A protein surface made largely of loops poses a mixed chemical problem. Exposed backbone groups need hydrogen-bond partners, charged side chains compete for water, and scattered hydrophobic groups must be covered without stranding their polar neighbours. The site considered here, on a RidA family protein from Companilactobacillus, is such a surface, and the binder is an antibody Fv.

Target sequence: MQRIISNQAPDAIGPYIHATQFNNLIFTSGQIGLDPKTNKVVEGISNQSKQVMDNLASILETADSDLDHVLKATVYLSNMNNFQTFNKIYQNYFNDSYPARTAIEISKLPMDALIEIEMVAEIK

Starting antibody: VH: QVQLVQSGAEVKKPGSSVKVSCKASGYTKDGFRMEWVRQAPGQGLEWMGIIYASFEFTDYNQRFKGRVTITADESTSTAYMELSSLRSEDTAVYYCARTVYINDVKRTLWGQGTLVTVSS VL: DIVMTQTPLSLSVTPGQPASISCRSSQSLSQSERDIRLHWYLQKPGQSPQLLIYEDSNRASGVPDRFSGSGSGTDFTLKISRVEAEDVGVYYCMQNLHRRATFGQGTKLEIK

This is the structural model for those sequences.
Amino acid sequence: MQRIISNQAPDAIGPYIHATQFNNLIFTSGQIGLDPKTNKVVEGISNQSKQVMDNLASILETADSDLDHVLKATVYLSNMNNFQTFNKIYQNYFNDSYPARTAIEISKLPMDALIEIEMVAEIK
Amino acid sequence: QVQLVQSGAEVKKPGSSVKVSCKASGYTKDGFRMEWVRQAPGQGLEWMGIIYASFEFTDYNQRFKGRVTITADESTSTAYMELSSLRSEDTAVYYCARTVYINDVKRTLWGQGTLVTVSS
Amino acid sequence: DIVMTQTPLSLSVTPGQPASISCRSSQSLSQSERDIRLHWYLQKPGQSPQLLIYEDSNRASGVPDRFSGSGSGTDFTLKISRVEAEDVGVYYCMQNLHRRATFGQGTKLEIK
């Protein structure tokens, strides 16, 4: 098992790491829309969706992977009314080859974030 | 500009505790992150621990676990490092430090240092 | 703990000549070519330390281009292409791979 730490994603602030790798599989931590330079959650669902995807892309790149190699994405929304806005941002990160996905509404996320995503990917 | 200003030098007896303060003047928009590093006379640098105050998270050098407590007061932009059960080998200059980005380039800000002398 | 070993521990250099400081870690600090958790600090006499090089090869704000870092895995080097009088002090490598940082022993640079 390998531990993955990216310089381009927000520091893992807590008892967790950006990702672990076992064989060819990569398991990311859940990412919220935290700006890696300010350690603050960016404003609004559109900006948070973009920041989450950018953070995940950075972690996958460090793990010698990318968004085209994602097998499963799990999306946590604090309000399902945000789903369509999130979905429009999300689709722009893929080249018509989408991973399996779960999207659910939950009552609260860390830092009062609007969205959190975790991914399972394989190495390139 | 942002400055880190530490409390003054202290003389302590073995077995006592010391609490050093570090005030960040001029800016605190990054979730109030602070690290502590010490340097014994004629010796190298030794990392003690870190606090992310807005996240209520601390992590410590295992060699100090149980003796070091790092806290912060975000309303006053002040971090504190408390070292308990002092020994003579704890005589050192204690620094606070903070890494920031300026135009996408890292810079580390350091306090002026606080000399703590432990003597019987 | 990740042990950081510097060589040499002391260096005396004629002004204008190059200098090179080696740092070796007990574990790999490289995740990728750009994801390296190895940094260099300079402590000038009577001053607090200052960041010179972060993430192996990036110069910190205000650091002259005569300073360069390189390396990967467990072996890293700081180079000064032409040593100047203002470069005197103690140089430390530092890793923070898993947040809990450790420093090398330091390399004292003096002018001959």

Residues are numbered sequentially along each chain, not by an antibody convention. All structures are predicted, and changes in binding come from a computational assessment of those interfaces, not from measurement. Each mutant is built on and compared with the reference, the best design up to that point.

The first mutant, heavy-chain Asp104→Tyr, is predicted to perform far worse against the target than the reference. The aspartate, in CDR-H3, forms a salt bridge with target Lys37. Tyrosine replaces the charge with a bulky neutral ring, and the mutant cannot be placed reliably on the target. Loss of the ion pair plausibly contributes.

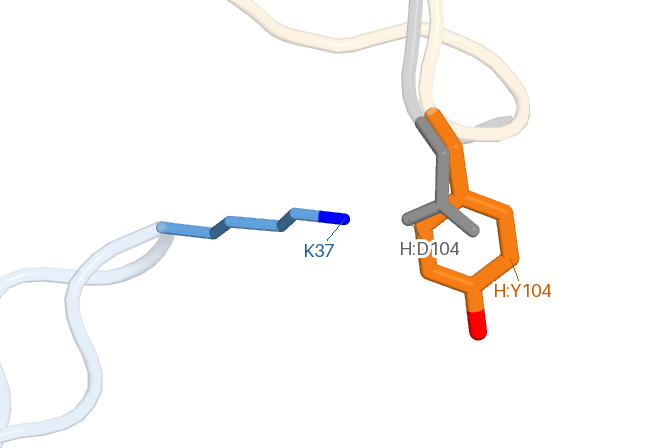
Heavy-chain Asp104→Tyr is overlaid on the reference pose beside target Lys37, with the old side chain gray, the new one orange and the target blue. Dashes in these pictures mark polar contacts in a single prediction; the discussion ignores those that don't recur across predictions.

Heavy-chain Asp104→Glu is computed to be strongly affinity-reducing. Glutamate keeps the negative charge but adds a methylene, and no dependable bound arrangement emerges. Charge alone therefore seems insufficient: the pairing with target Lys37, or the shape of the loop, may require the shorter aspartate.

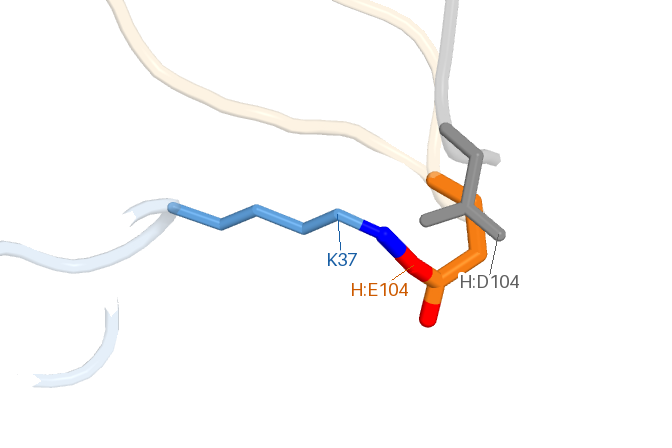
Heavy-chain Asp104→Glu is shown with target Lys37.

Heavy-chain Gly31→Ser gives a better predicted binder. The CDR-H1 glycine only grazes target Thr38 and Lys40. Serine hydrogen-bonds to the backbone of target Thr38 through both its own backbone and its hydroxyl, and rests against target Asn39 and Lys40. Elsewhere, heavy-chain Lys29 gains a backbone hydrogen bond to target Lys40, while target Asp11 trades a hydrogen bond with heavy-chain Tyr52 for a salt bridge with light-chain Arg37. A small polar side chain appears well matched to the exposed target backbone, and this mutant becomes the reference.

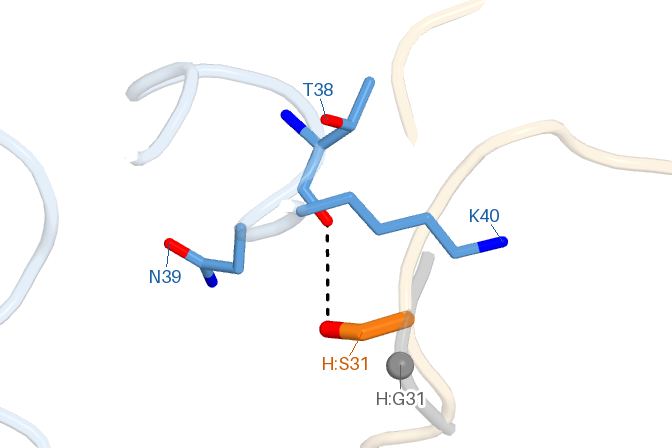
Heavy-chain Gly31→Ser is shown with target Thr38, Asn39 and Lys40.

With light-chain Gln31→Trp, modelled binding drops sharply. This CDR-L1 glutamine hydrogen-bonds to the backbone of target Arg3 and Ile5 and lies against target Ile4 and Ile5. The mutant has no well-defined docking position, perhaps because the broad, fused rings of tryptophan fit poorly beside this stretch of backbone.

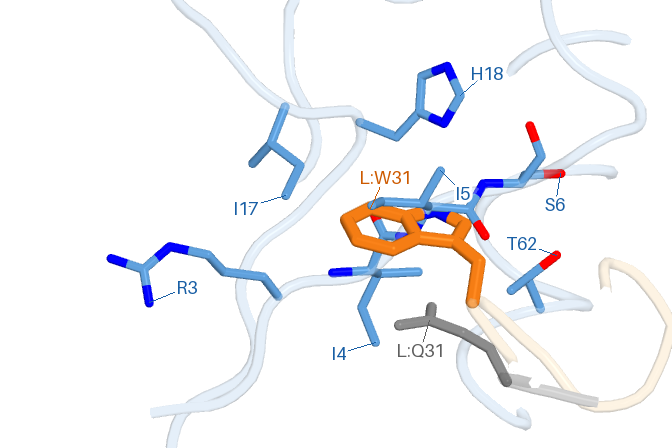
Light-chain Gln31→Trp is overlaid on the reference pose near target Arg3, Ile4, Ile5 and Thr62.

In the heavy-chain Phe57→Ser mutant, the predicted interaction is greatly weakened. The CDR-H2 phenylalanine covers target Ile13 and Gly14, where the absence of a glycine side chain lets a ring approach the backbone closely. Serine is probably too small and polar to supply that cover, and the complex becomes uncertain.

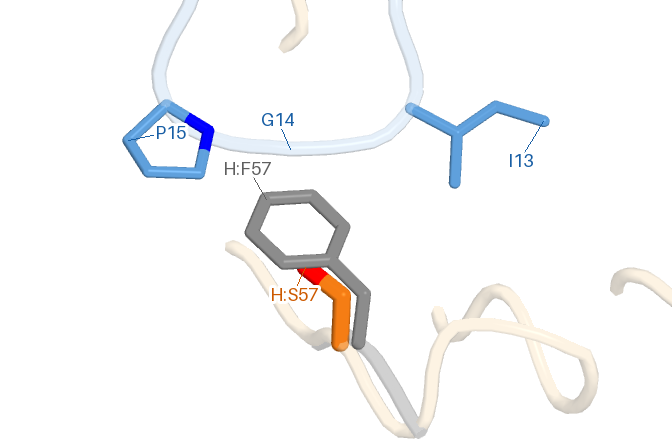
Heavy-chain Phe57→Ser is overlaid on the reference pose near target Ile13, Gly14 and Pro15.

The mutant combining heavy-chain Asp30→Tyr, Ser31→Gly and Asp104→Glu is expected to perform far worse than the reference. It replaces an aspartate that touches target Thr38, removes the serine hydroxyl, and lengthens the partner of target Lys37. No trustworthy complex results. The last two changes are each unfavorable in earlier comparisons, so little can be concluded about the tyrosine.

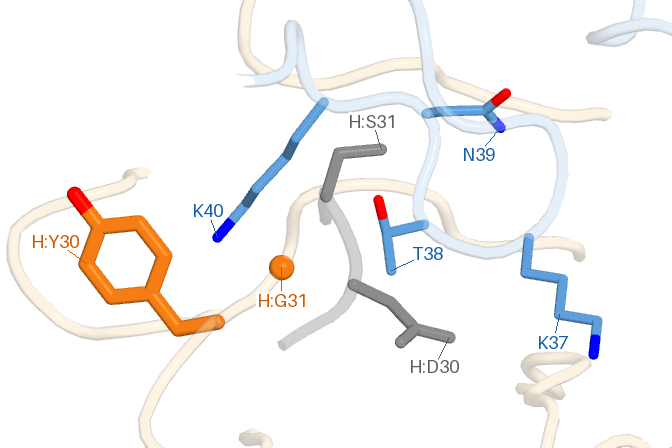
Heavy-chain Ser31→Gly and Asp30→Tyr are overlaid on the reference pose along target Lys37 to Lys40.

Heavy-chain Tyr101→Gln is classed by the prediction as strongly affinity-reducing. In the reference, this CDR-H3 ring lies against target Lys37, the lysine also held by heavy-chain Asp104. Aromatic faces suit both the hydrocarbon stem and the charge of lysine. Glutamine offers no such face, which may explain why its binding geometry is unresolved.

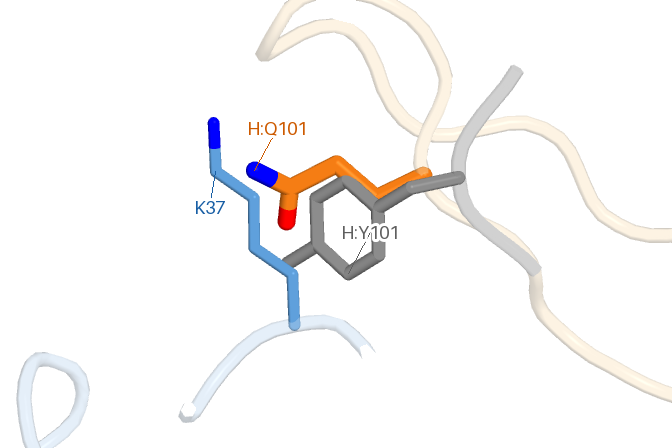
Heavy-chain Tyr101→Gln is overlaid on the reference pose beside target Lys37.

Heavy-chain Phe55→Ile makes a much worse binder in the model. The CDR-H2 ring sits among target Ile13, Leu34, Asn39 and Met111, a mostly hydrophobic cluster assembled from separate loops. Isoleucine is also hydrophobic, yet yields no reliable placement. Its shorter, branched shape presumably cannot span the cluster as the flat ring does.

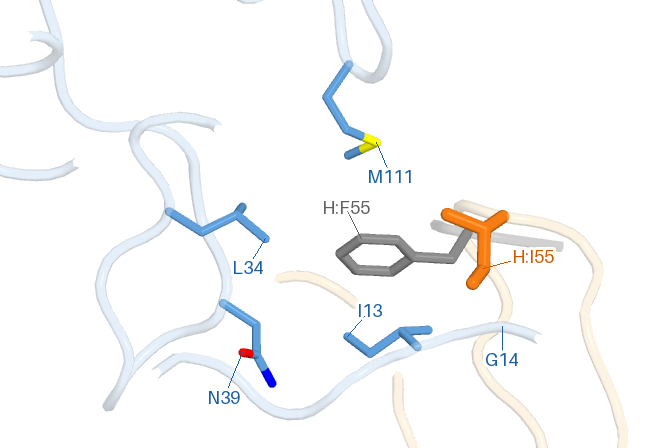
Heavy-chain Phe55→Ile is overlaid on the reference pose among target Ile13, Leu34, Asn39 and Met111.

When heavy-chain Tyr101→Phe accompanies light-chain Asp35→Gly and Ile36→Val, computed binding falls steeply. The heavy-chain mutation removes a hydroxyl from the ring beside target Lys37. Glycine deletes a CDR-L1 carboxylate that hydrogen-bonds to target Thr62 and the backbone of target Asn7, while valine shortens a residue that bonds to that asparagine through its main chain. The missing carboxylate is a reasonable suspect, but with three mutations and no credible complex, the cause remains open.

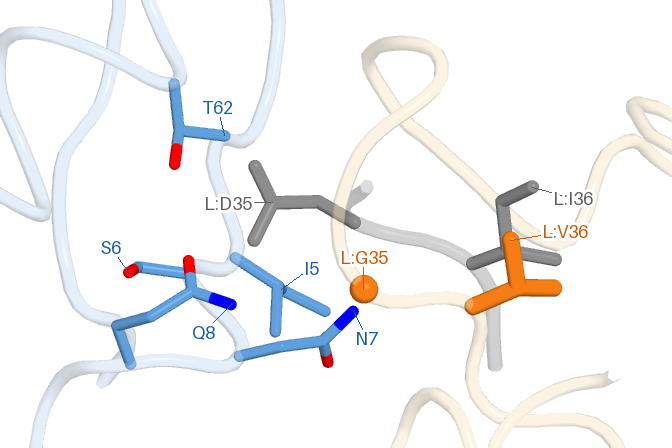
Light-chain Asp35→Gly and Ile36→Val are shown with target Ser6, Asn7 and Thr62.

In the mutant carrying light-chain Gln31→Tyr, Ile36→Val and Arg37→Phe, all in CDR-L1, the modelled interaction is strengthened. Tyrosine keeps the hydrogen bond to the backbone of target Arg3, loses that to target Ile5, and contacts target Arg3, Ile4, Ile5 and Thr62. Valine preserves the main-chain bond to target Asn7. Phenylalanine gives up the arginine's polar links to target Ser6, Asn7 and Asp11 and settles against target Ile5 and Asn7, while heavy-chain Tyr52 regains its bond to target Asp11. Added packing may outweigh the lost polar contacts, although this comparison singles out no one mutation. All three pass into the new reference.

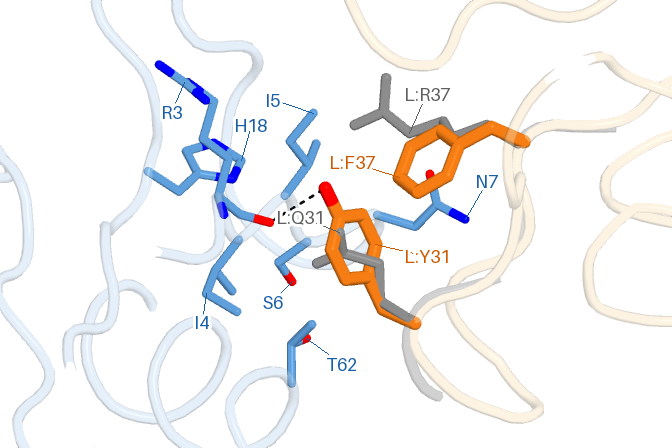
Light-chain Gln31→Tyr and Arg37→Phe are shown with target Arg3 to Asn7 and Thr62.

The mutant with heavy-chain Asp30→Phe, Tyr52→Phe and Tyr101→Met is predicted to fare far worse than the reference. Heavy-chain Tyr52, in CDR-H2, lies against target Asp11 and Ile13, and phenylalanine lacks the hydroxyl that bonds to that aspartate. The other mutations put a large nonpolar group near target Thr38 and take the ring away from target Lys37. The bound structure is too uncertain to separate these effects.

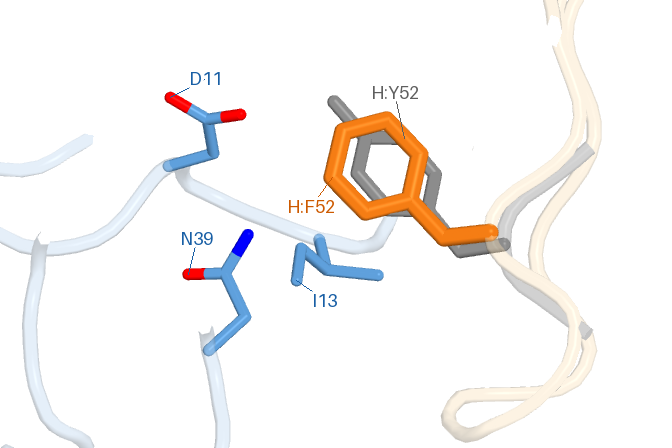
Heavy-chain Tyr52→Phe is overlaid on the reference pose near target Asp11, Ile13 and Asn39.

The reversion light-chain Tyr31→Gln is computed to be affinity-enhancing. Glutamine surrenders the ring's wider packing, but touches target Ile5 and again hydrogen-bonds to its backbone. Target Ser6 gains hydrogen bonds with light-chain Arg34 and Asp35 and contact with light-chain Phe37, although the arginine loses its backbone bond to target Asn7. The slimmer residue may let the whole loop seat better. This mutant becomes the reference, and it implies that the earlier gain came from light-chain Ile36→Val, Arg37→Phe or both.

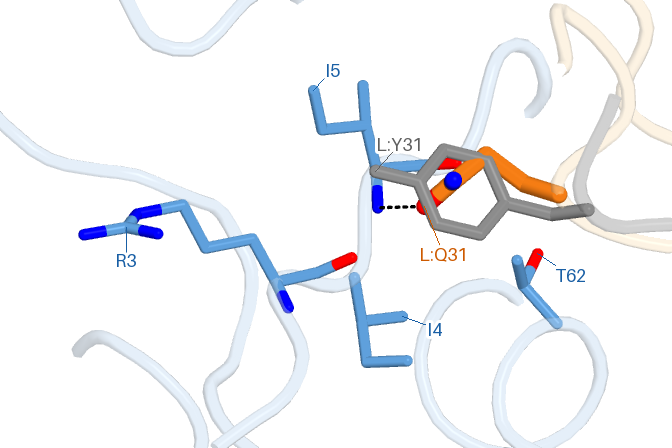
Light-chain Tyr31→Gln is shown with target Arg3, Ile4, Ile5 and Thr62.

Light-chain Asp35→Lys gives a far worse predicted binder. The aspartate hydrogen-bonds to target Ser6, Thr62 and the backbone of Asn7. Lysine replaces a compact acceptor with a long, positive donor that probably cannot sustain this network, and no convincing binding mode is found.

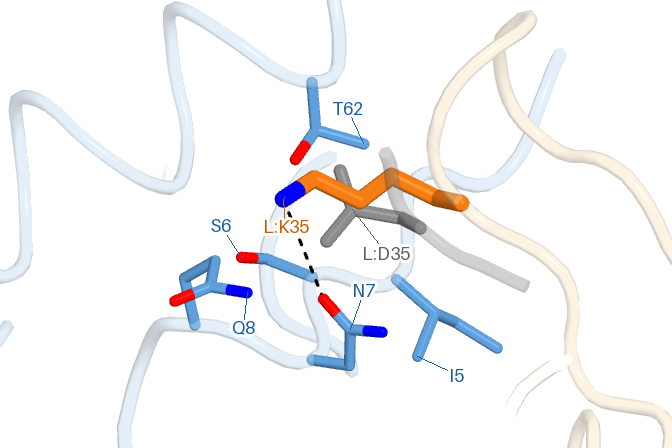
Light-chain Asp35→Lys is shown with target Ser6, Asn7 and Thr62.

With heavy-chain Ser31→Arg and Tyr101→Asn plus light-chain Leu97→Phe, binding drops greatly according to the model. Arginine still touches target Asn39 but loses both hydrogen bonds to target Thr38, which also loses contact with heavy-chain Lys29 and Asp30. Asparagine leaves target Lys37 and merely brushes target Asp11 and Pro36. Heavy-chain Phe55 parts from target Leu34, while heavy-chain Ile102 gains contact with target Asp11. The new CDR-L3 phenylalanine meets target Ile5 as leucine did, so the heavy-chain changes seem the likelier cause.

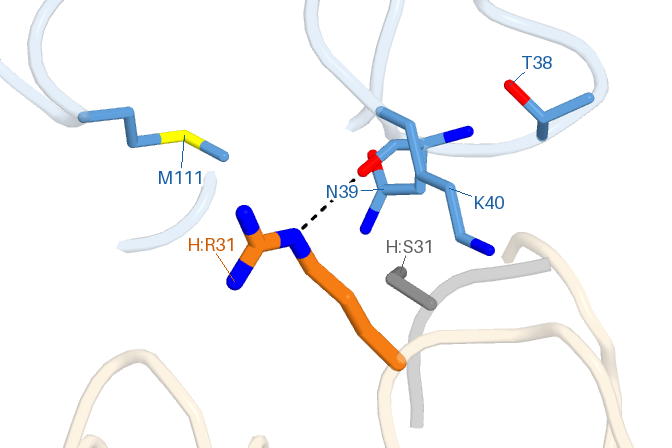
Heavy-chain Ser31→Arg is shown with target Thr38, Asn39, Lys40 and Met111.

In the mutant combining heavy-chain Asp30→Ser and Tyr101→His with light-chain Val36→Leu, the computed interaction is much weakened. Histidine shifts from target Lys37 to hydrogen-bond with target Ala9 and Asp11, and heavy-chain Val100 and Ile102 also gain contacts. However, the salt bridge from heavy-chain Asp104 disappears, as does the bond between light-chain Arg34 and target Ser6. Serine loses contact with target Thr38, and leucine scarcely reaches target Asn7. The new contacts apparently fail to compensate for those displaced.

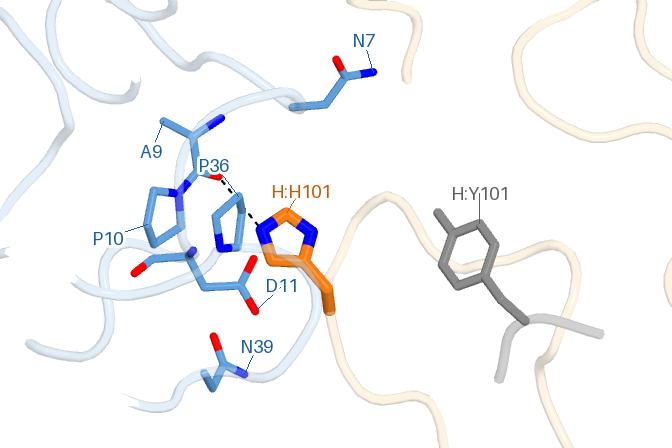
Heavy-chain Tyr101→His is shown near target Ala9, Pro10, Asp11 and Pro36, with the reference antibody overlaid on the mutant pose.

The heavy-chain Phe57→Gln mutant is expected to perform far worse than the reference. Glutamine has more reach than serine, yet it too leaves the complex poorly defined. Together, the two mutations suggest that target Ile13 and Gly14 need a broad nonpolar partner.

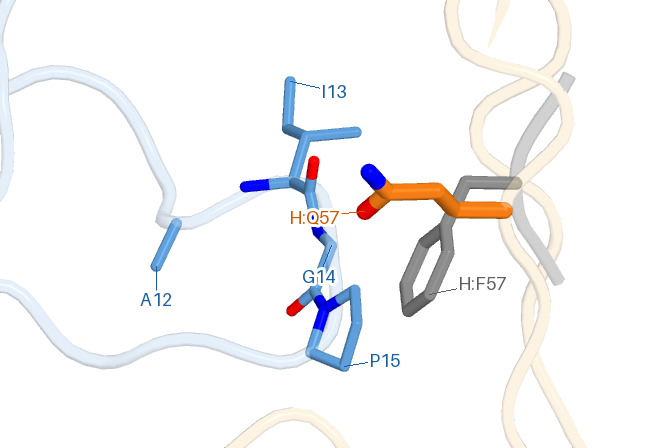
Heavy-chain Phe57→Gln is overlaid on the reference pose along target Ala12 to Pro15.

The best design overall carries heavy-chain Gly31→Ser with light-chain Ile36→Val and Arg37→Phe. Its interface is modelled with confidence, and it is predicted to bind far better than the starting antibody.

Final antibody: VH: QVQLVQSGAEVKKPGSSVKVSCKASGYTKDSFRMEWVRQAPGQGLEWMGIIYASFEFTDYNQRFKGRVTITADESTSTAYMELSSLRSEDTAVYYCARTVYINDVKRTLWGQGTLVTVSS VL: DIVMTQTPLSLSVTPGQPASISCRSSQSLSQSERDVFLHWYLQKPGQSPQLLIYEDSNRASGVPDRFSGSGSGTDFTLKISRVEAEDVGVYYCMQNLHRRATFGQGTKLEIK

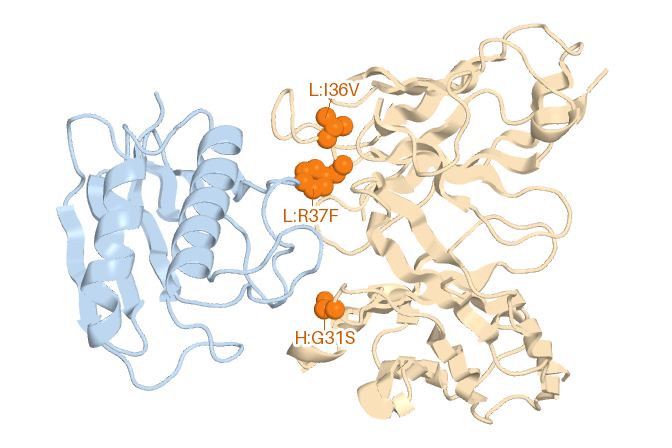
The final complex shows the target in pale blue, the antibody in pale orange and the side chains that differ from the start as orange spheres.

On the heavy chain, the predictions favor aromatic cover from Phe55 and Phe57 around target Ile13, and a small hydrogen-bonding Ser31 against the backbone of target Thr38. Target Lys37 is best served by the ring of heavy-chain Tyr101 together with the short carboxylate of heavy-chain Asp104. Target Asp11 pairs with heavy-chain Arg33 and Tyr52, though neither is tested alone.

On the light chain, the predictions favor Gln31 at the backbone of target Ile5, Asp35 among target Ser6, Asn7 and Thr62, and the pair of light-chain Val36 and Phe37 alongside target Ile5 to Asn7. They disfavor tryptophan at light-chain position 31, charge reversal at light-chain position 35, and smaller or polar replacements for the heavy-chain rings at 55, 57 and 101. Even conservative exchanges, such as heavy-chain Asp104→Glu and Phe55→Ile, are computed to be costly, suggesting that this site selects for length and shape as well as chemical class.